# A minibinder for the chaperone SecB

Our target is SecB from Rhodobacterales, a bacterial chaperone that holds proteins unfolded for export. The site is an exposed sheet edge and the largely hydrophobic helical surface beside it. Our 91-residue minibinder lays two strands along that edge.

Target sequence: MQPDIQVAVSLDARKRPADHQYEVINKFKVTSKNKVNGDTLFLMELEYGGIFHVEGVADEQMHPFLLIECPRLLFPFIRRIISDVTRDGGFPPLNVDTVDFLALYRQELARRAAETQPAQVS

Starting design: EIVVYLDPDNSPDGIDRWAKIRFVVPLNGGKDPVKVKLMEFNLNPNNPDYYLDKYYRRKDKKTGKYKYRDREGELTEEAEEEVEELVEELQ

Backbone model:
């Protein structure tokens, strides 16, 4: 029997006080449910942060670089942790498929644009 | 040219990465009991302290008290609140 797996990913980045230094955070929320009765088999929330030195990126390109390329560099570590934790938890190891970070970045931009204008018009 | 790397040299205590994991396994369809794993660890490339703090929280039906521990430290009210929030999300 294969469970219904849902994976939600959110990304954040911020400048740190040191020159050229940035903090990039990947948040993964994984929910596994029984397809037949909808019962939750497990819930996992993973925050994985990294401190990067970044030089040579133009100012207007820094935001997409921090939210596309840096998260991509952290993903192998995240993938390994999710697999290990699910296996240690008594489930088949969960191998999260490759994430399209460009698509996620575009989704985040659209979400932020909706926040600066009231998104609910009734 | 673009230069990007994880930067332990300008990070406190040489730590360039961290992880916080909350893993909840409901038993009997999420009614009771539940199994919870909370883990936090810091990583640096020069002295990688990969330490998995595991503790379980379960309410003892006879005493009504929760039992759990982390591996090396004292329990925090923040950790208890995080577990309660996660358990509530399962409901």
């Amino acid at each position: 029997m294969q469970p219904d797996i849902q994976v939600a990913v959110s990304l954040d980045a911020r400048k740190r006080p040191a020159d050229h230094q940035y903090e990039v955070i990947n948040k993964f929320k994984v929910t596994s449910k029984n397809k037949v009765n909808g019962d939750t088999l497990f819930l996992m929330e993973l925050e994985y942060g990294g401190i990067f030195h970044v030089e040579g990126v133009a100012d207007e390109q820094m935001h997409p670089f921090l939210l596309i390329e840096c998260p991509r560099l952290l993903f192998p570590f995240i993938r390994r942790i999710i697999s290990d934790v699910t296996r240690d938890g008594g489930f088949p190891p969960l191998n999260v498929d490759t994430v399209d970070f460009l698509a996620l970045y575009r989704q985040e931009l659209a979400r932020r644009a909706a926040e600066t204008q009231p998104a609910q018009v009734s | 040219e673009i230069v990007v790397y994880l930067d332990p040299d300008n990070s406190p205590d040489g730590i360039d990465r961290w992880a916080k994991i909350r893993f909840v396994v409901p038993l009997n369809g999420g009614k009771d009991p539940v199994k919870v794993k909370l883990m936090e660890f810091n990583l640096n490339p020069n002295n990688p302290d990969y330490y998995l703090d595991k503790y379980y929280r379960r309410k003892d039906k006879k005493t009504g008290k929760y039992k759990y521990r982390d591996r090396e430290g004292e329990l925090t009210e923040e950790a208890e609140e995080e577990v309660e929030e996660l358990v509530e999300e399962l409901q």

Every structure and outcome here is computed, with the predicted interface judged in place of any measurement. Each candidate changes the binder and is compared with the template, the best design so far.

## Along the paired strands

D16->E/W18->N/L86->F is expected to weaken binding sharply. In the template, strand 2 residues D16 and W18 form backbone hydrogen bonds with the target's I51 and G49, and the tryptophan covers target I25 and G49. Helix residue L86 only grazes the target. The candidate has no reliable placement. Losing the large ring is a plausible cause, though these changes cannot be separated.

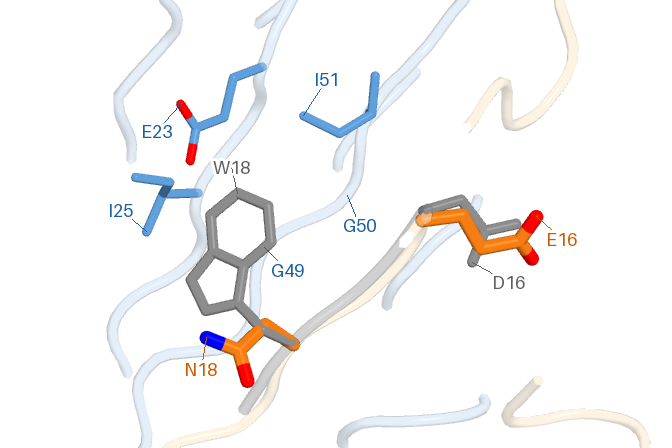
W18->N and D16->E near target I25, G49 and I51, with old side chains gray, new ones orange and target residues blue. These views use one predicted model apiece and draw its polar contacts as dashes; the text follows the consensus of the predictions, so the two can differ.

With V4->I/L6->P, the binder is predicted to underperform the template. On strand 1, V4 rests against target F65 and L73, and L6 against G50 and F52. No dependable complex emerges. Proline lacks an amide hydrogen and fits poorly in strands, so I suspect it disturbs the pairing.

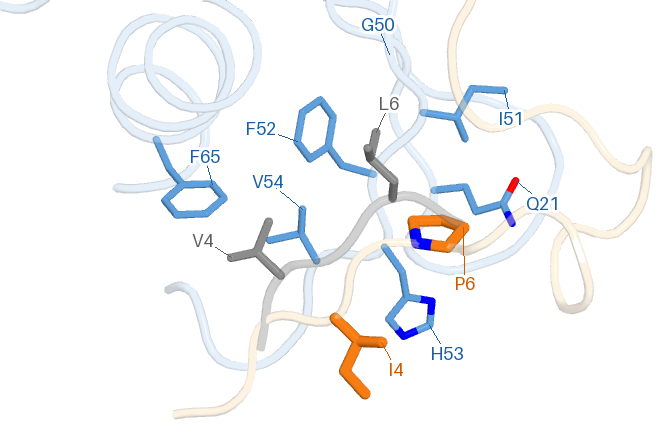
V4->I and L6->P near target G50, F52 and F65.

Set against the template, L6->V/A19->G/G29->N is far inferior in modelled binding. Valine shortens the side chain that meets target F52, glycine removes the methyl against target Y48, and loop residue G29 only brushes target D39. The binder's position becomes uncertain, perhaps through thinner packing and a floppier strand.

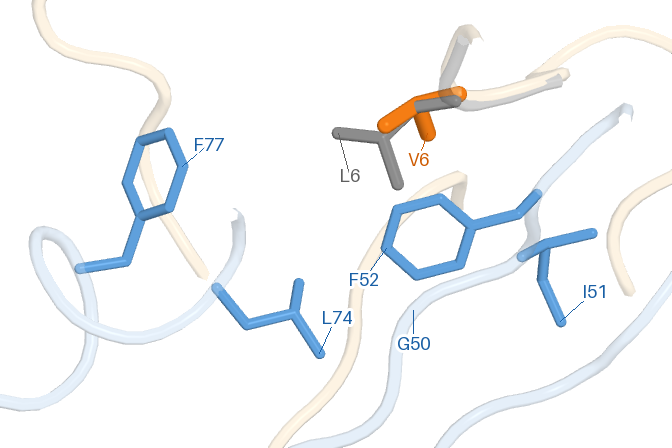
L6->V near target G50 and F52.

For D7->M/N10->M/P26->T, the prediction is much weaker binding. Loop residues D7 and N10 hydrogen-bond to target Q21, the latter through backbone, while P26 lies against target T40 and L41. We get no trustworthy structure to inspect, but methionine is unlikely to replace aspartate's polar contact.

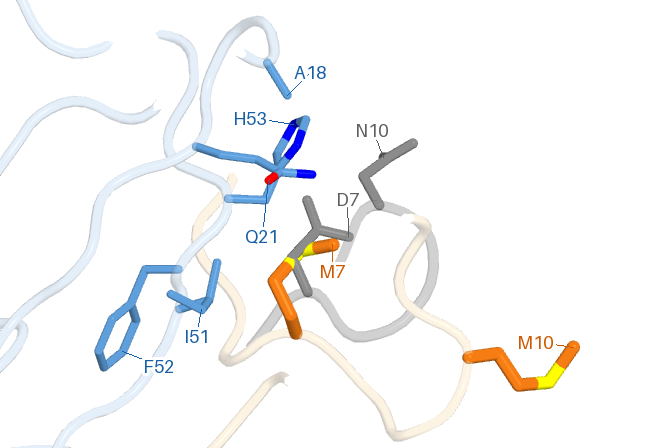
D7->M and N10->M near target Q21, I51 and H53.

Relative to the template, V4->I/S11->F/K20->N is predicted to bind far worse. These changes enlarge the residue against target F65, put a ring into the loop skirting target Q21, and place asparagine, a poor strand former, opposite target E47. Any could contribute, and without a credible docked structure we cannot choose.

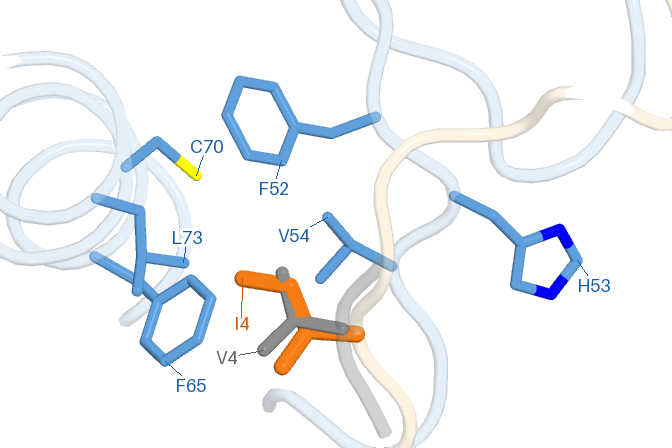
V4->I near target F52, F65 and L73.

## Strand 2 and its neighbours

Under V24->A/K37->I, the interaction is predicted to be favoured. A24 keeps valine's backbone hydrogen bond to target L43. On strand 3, K37 skims target V85 and D88, whereas isoleucine makes no lasting contact. The binder's R17 also trades its hydrogen bond to target Y48 for contact with L74. These contacts do not clearly explain the gain. Both changes enter the template.

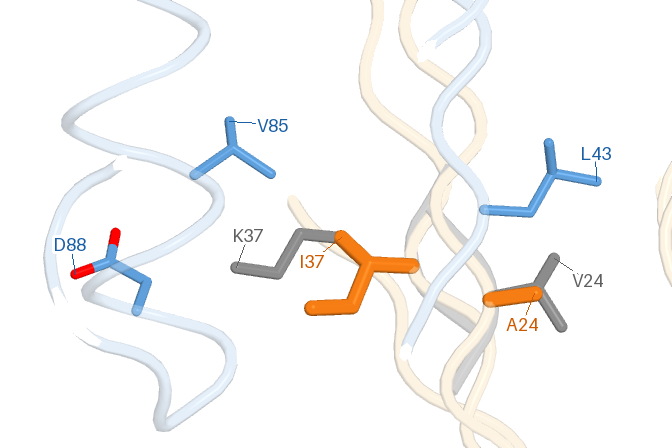
V24->A and K37->I near target L43, V85 and D88.

P26->Y is expected to improve binding. Both residues lie against target T40, but tyrosine adds a backbone hydrogen bond with target L41, and the binder's G29 gains one to target D39. Here the change stands alone. Replacing proline frees an amide hydrogen, which probably lets the strand pairing run further. We carry Y26 forward.

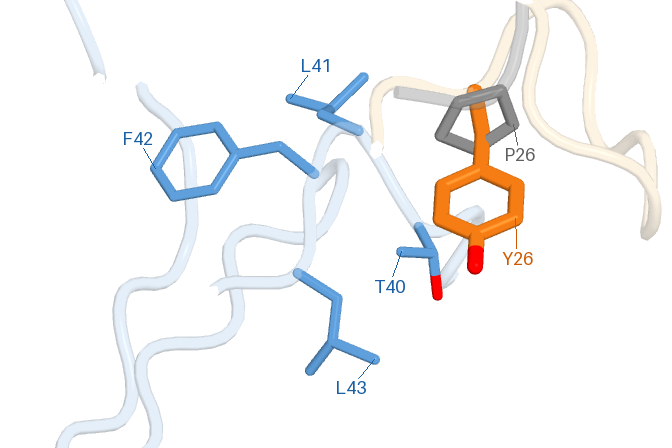
P26->Y near target T40 and L41.

With F23->N, the binder falls far below the template in the prediction. This strand 2 ring sits among the target's F42, M44, V85, T86, G89 and F91, where sheet meets helix. With asparagine, no convincing complex forms. A small polar side chain presumably leaves that hydrophobic pocket unfilled.

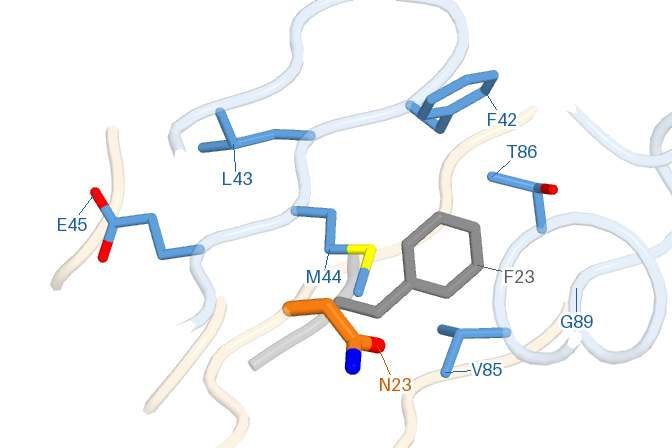
F23->N near target F42, M44, V85 and G89.

## Side chains across the shared sheet

Compared with the template, V3->A/K20->L shows far inferior computed binding. Both positions keep their backbone hydrogen bonds, to target E55 and E47 respectively. Elsewhere, binder S11 loses its bond to target Q21 and G29 its bond to D39, while R17 regains Y48. Removing a positive charge near E47 may matter, although K20 shows no salt bridge.

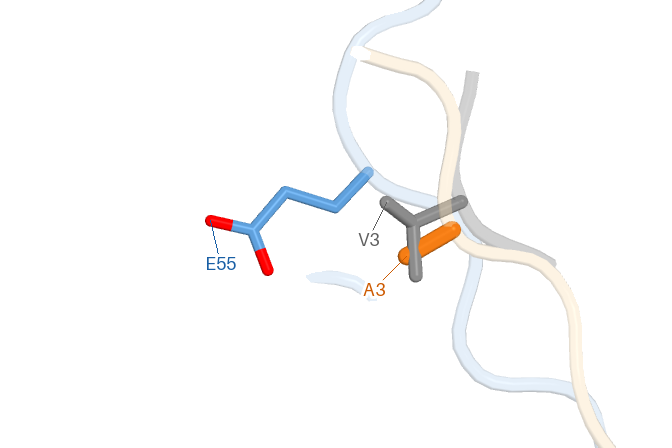
V3->A beside target E55.

For V3->D/F41->Y, predicted binding is essentially unchanged. D3 keeps the backbone bond to target E55 despite bringing like charges together, and on strand 3, Y41 meets target I81 just as phenylalanine does. Position 3 seems to contribute mainly through its backbone. The template stays.

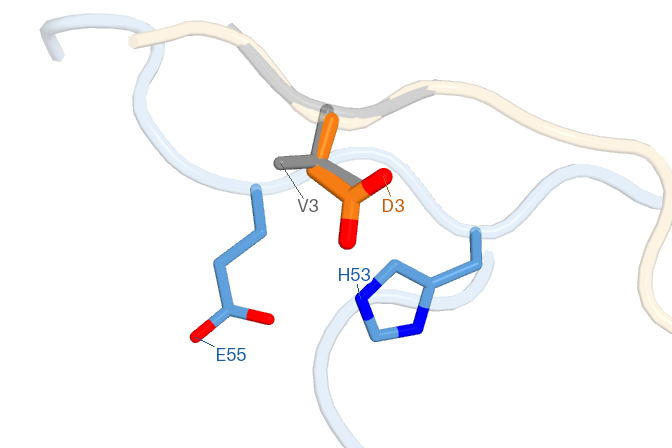
V3->D near target H53 and E55.

Y5->T is expected to bind about as well as the template. Threonine gives up the ring's contact with target H53 but keeps the backbone bond, while the binder's D7 settles against target F52. The ring appears dispensable, though we keep tyrosine for now.

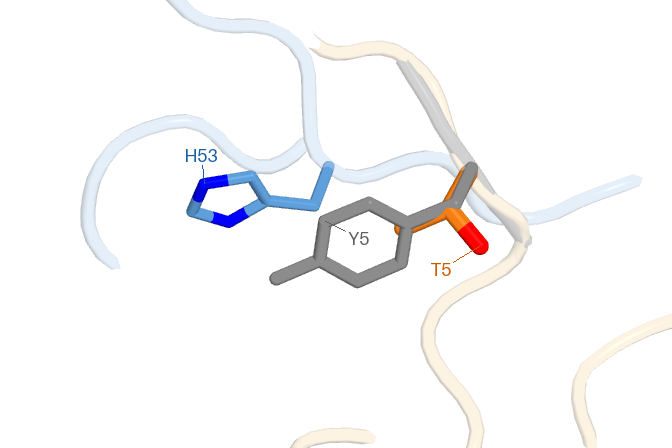
Y5->T beside target H53.

Under K20->V/L43->A, the modelled interaction is strongly disfavoured. V20 still pairs with target E47, and the binder's A43, on strand 3, sits against target Y48, which leucine only grazed. However, binder W18 loses its hydrogen bond to target E23 and its contact with E47, and S11 again lets go of Q21. Every K20 replacement so far has fared badly, though always in company, so lysine's importance remains an inference.

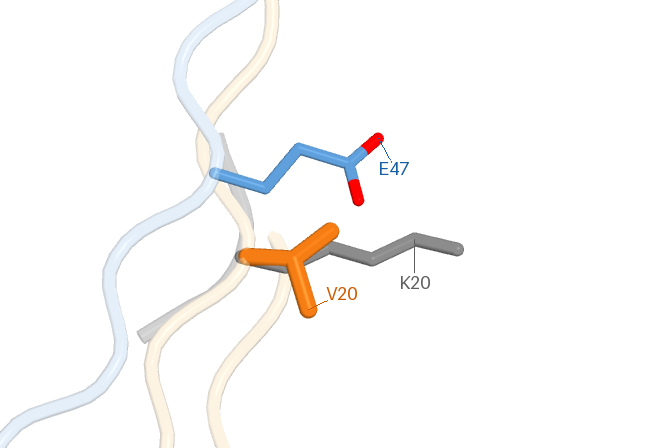
K20->V beside target E47.

L6->I/R22->W/M39->Q is expected to weaken binding greatly. I6 keeps contact with target F52 but loses G50. W22 holds its backbone bond and lies over target E45 and E47, putting a neutral ring where a positive charge faced two glutamates. Q39, like methionine, hardly reaches target V85. Binder D7 and S11 lose their bonds to Q21, and W18 its bond to E23. Those polar losses may outweigh the added packing.

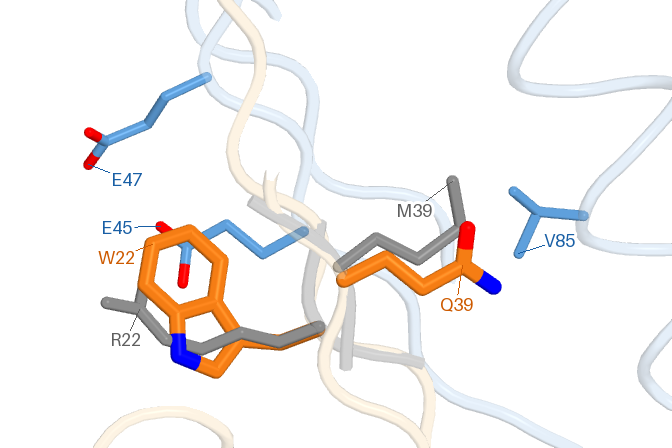
R22->W and M39->Q near target E45, E47 and V85.

## The binder's helix and the target's helical face

With L86->F, the binder is predicted to perform like the template. Leucine has no persistent target contact here, and phenylalanine only brushes target E45. The binder's R22 gains contact with that glutamate, but its E89 brings a like charge close. This looks like an even exchange at the rim, and we leave it aside.

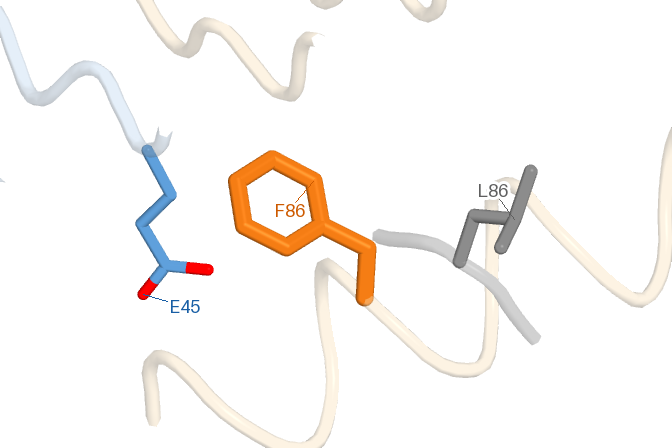
L86->F beside target E45.

Against the template, F23->R/K54->Y is far inferior in predicted binding. Arginine puts a charge at the pocket lined by target M44, V85 and F91, while tyrosine removes strand 4's salt bridge to target D88. The candidate cannot be placed reliably. Since F23->N alone does similar damage, losing the ring is probably enough.

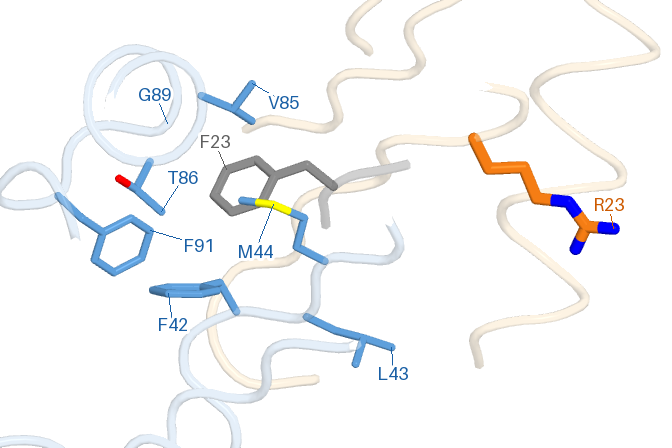
F23->R, laid onto the earlier design's pose, near target F42, M44, V85 and F91.

## The outer ends of the strands

For Y26->W/N28->H, the computed verdict is little change. Tryptophan keeps the backbone bond to target L41 and extends its contacts from T40 to F42 and L43. Loop residue 28 stays at the fringe of target D39. The extra surface brings no clear benefit, consistent with the backbone bond being what counts here. Y26 remains.

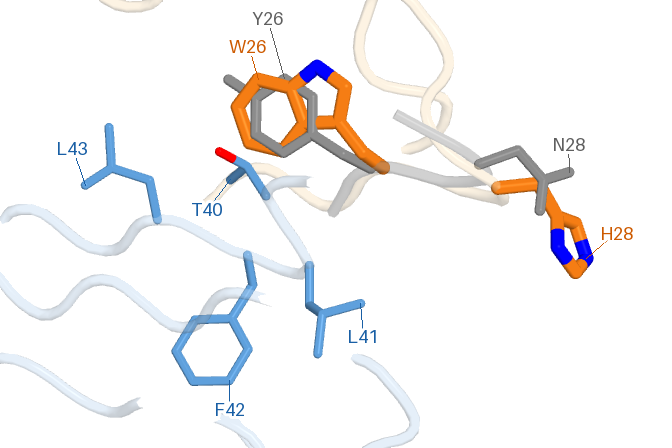
Y26->W and N28->H near target T40, L41, F42 and L43.

Relative to the template, Y5->T/E82->A/L86->F is predicted to bind better. T5 keeps the backbone bond to target H53, F86 grazes target E45, and helix position 82 has no stable target contact before or after. Binder D7 and R22 gain packing on target F52 and E45, while K54 loses its salt bridge to D88. Y5->T and L86->F were each neutral alone, so the gain may come from the combination or from removing a negative charge facing an acidic target. The contacts cannot settle it. All three join the template.

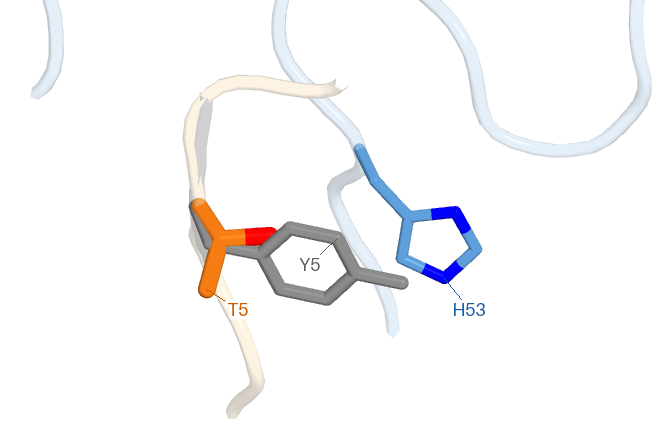
Y5->T next to target H53.

Under T5->S, the interaction should be largely unaffected, according to the model. Serine preserves the backbone bond to target H53, again suggesting that this side chain matters little. We keep threonine.

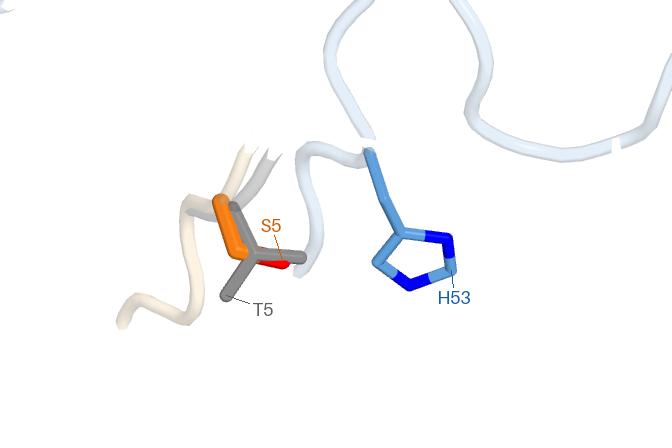
T5->S beside target H53.

## What this site asks of a binder

The best design carries Y5->T/V24->A/P26->Y/K37->I/E82->A/L86->F. It is predicted to bind far better than the start, with a confidently modelled interface.

Final design: EIVVTLDPDNSPDGIDRWAKIRFAVYLNGGKDPVKVILMEFNLNPNNPDYYLDKYYRRKDKKTGKYKYRDREGELTEEAEEAVEEFVEELQ

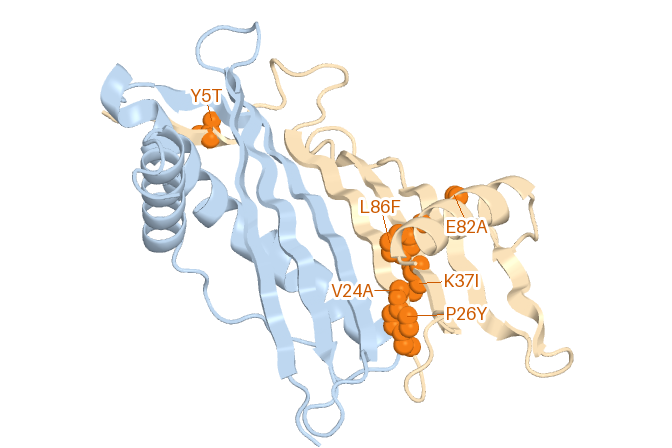
The whole final complex, with the target pale blue, the binder pale orange and side chains that differ from the start as orange spheres.

The predictions favor long backbone pairing along the target's sheet edge, from L41 to E55. Binder position 26 benefits from a free amide hydrogen, with tyrosine or tryptophan both fitting, while positions 3 and 5 tolerate quite different side chains.

Beside that pairing, they favor hydrophobic side chains, above all the binder's F23 in the pocket around target M44, V85 and F91. Binder V4, L6, W18, I21 and V25 supply further packing. With less certainty, they favor keeping D7 and S11 by target Q21, and the positive K20 and R22 by target E47 and E45.

They argue against polar or charged residues at binder position 23, proline within the paired strands, and trading the polar contacts for bulk.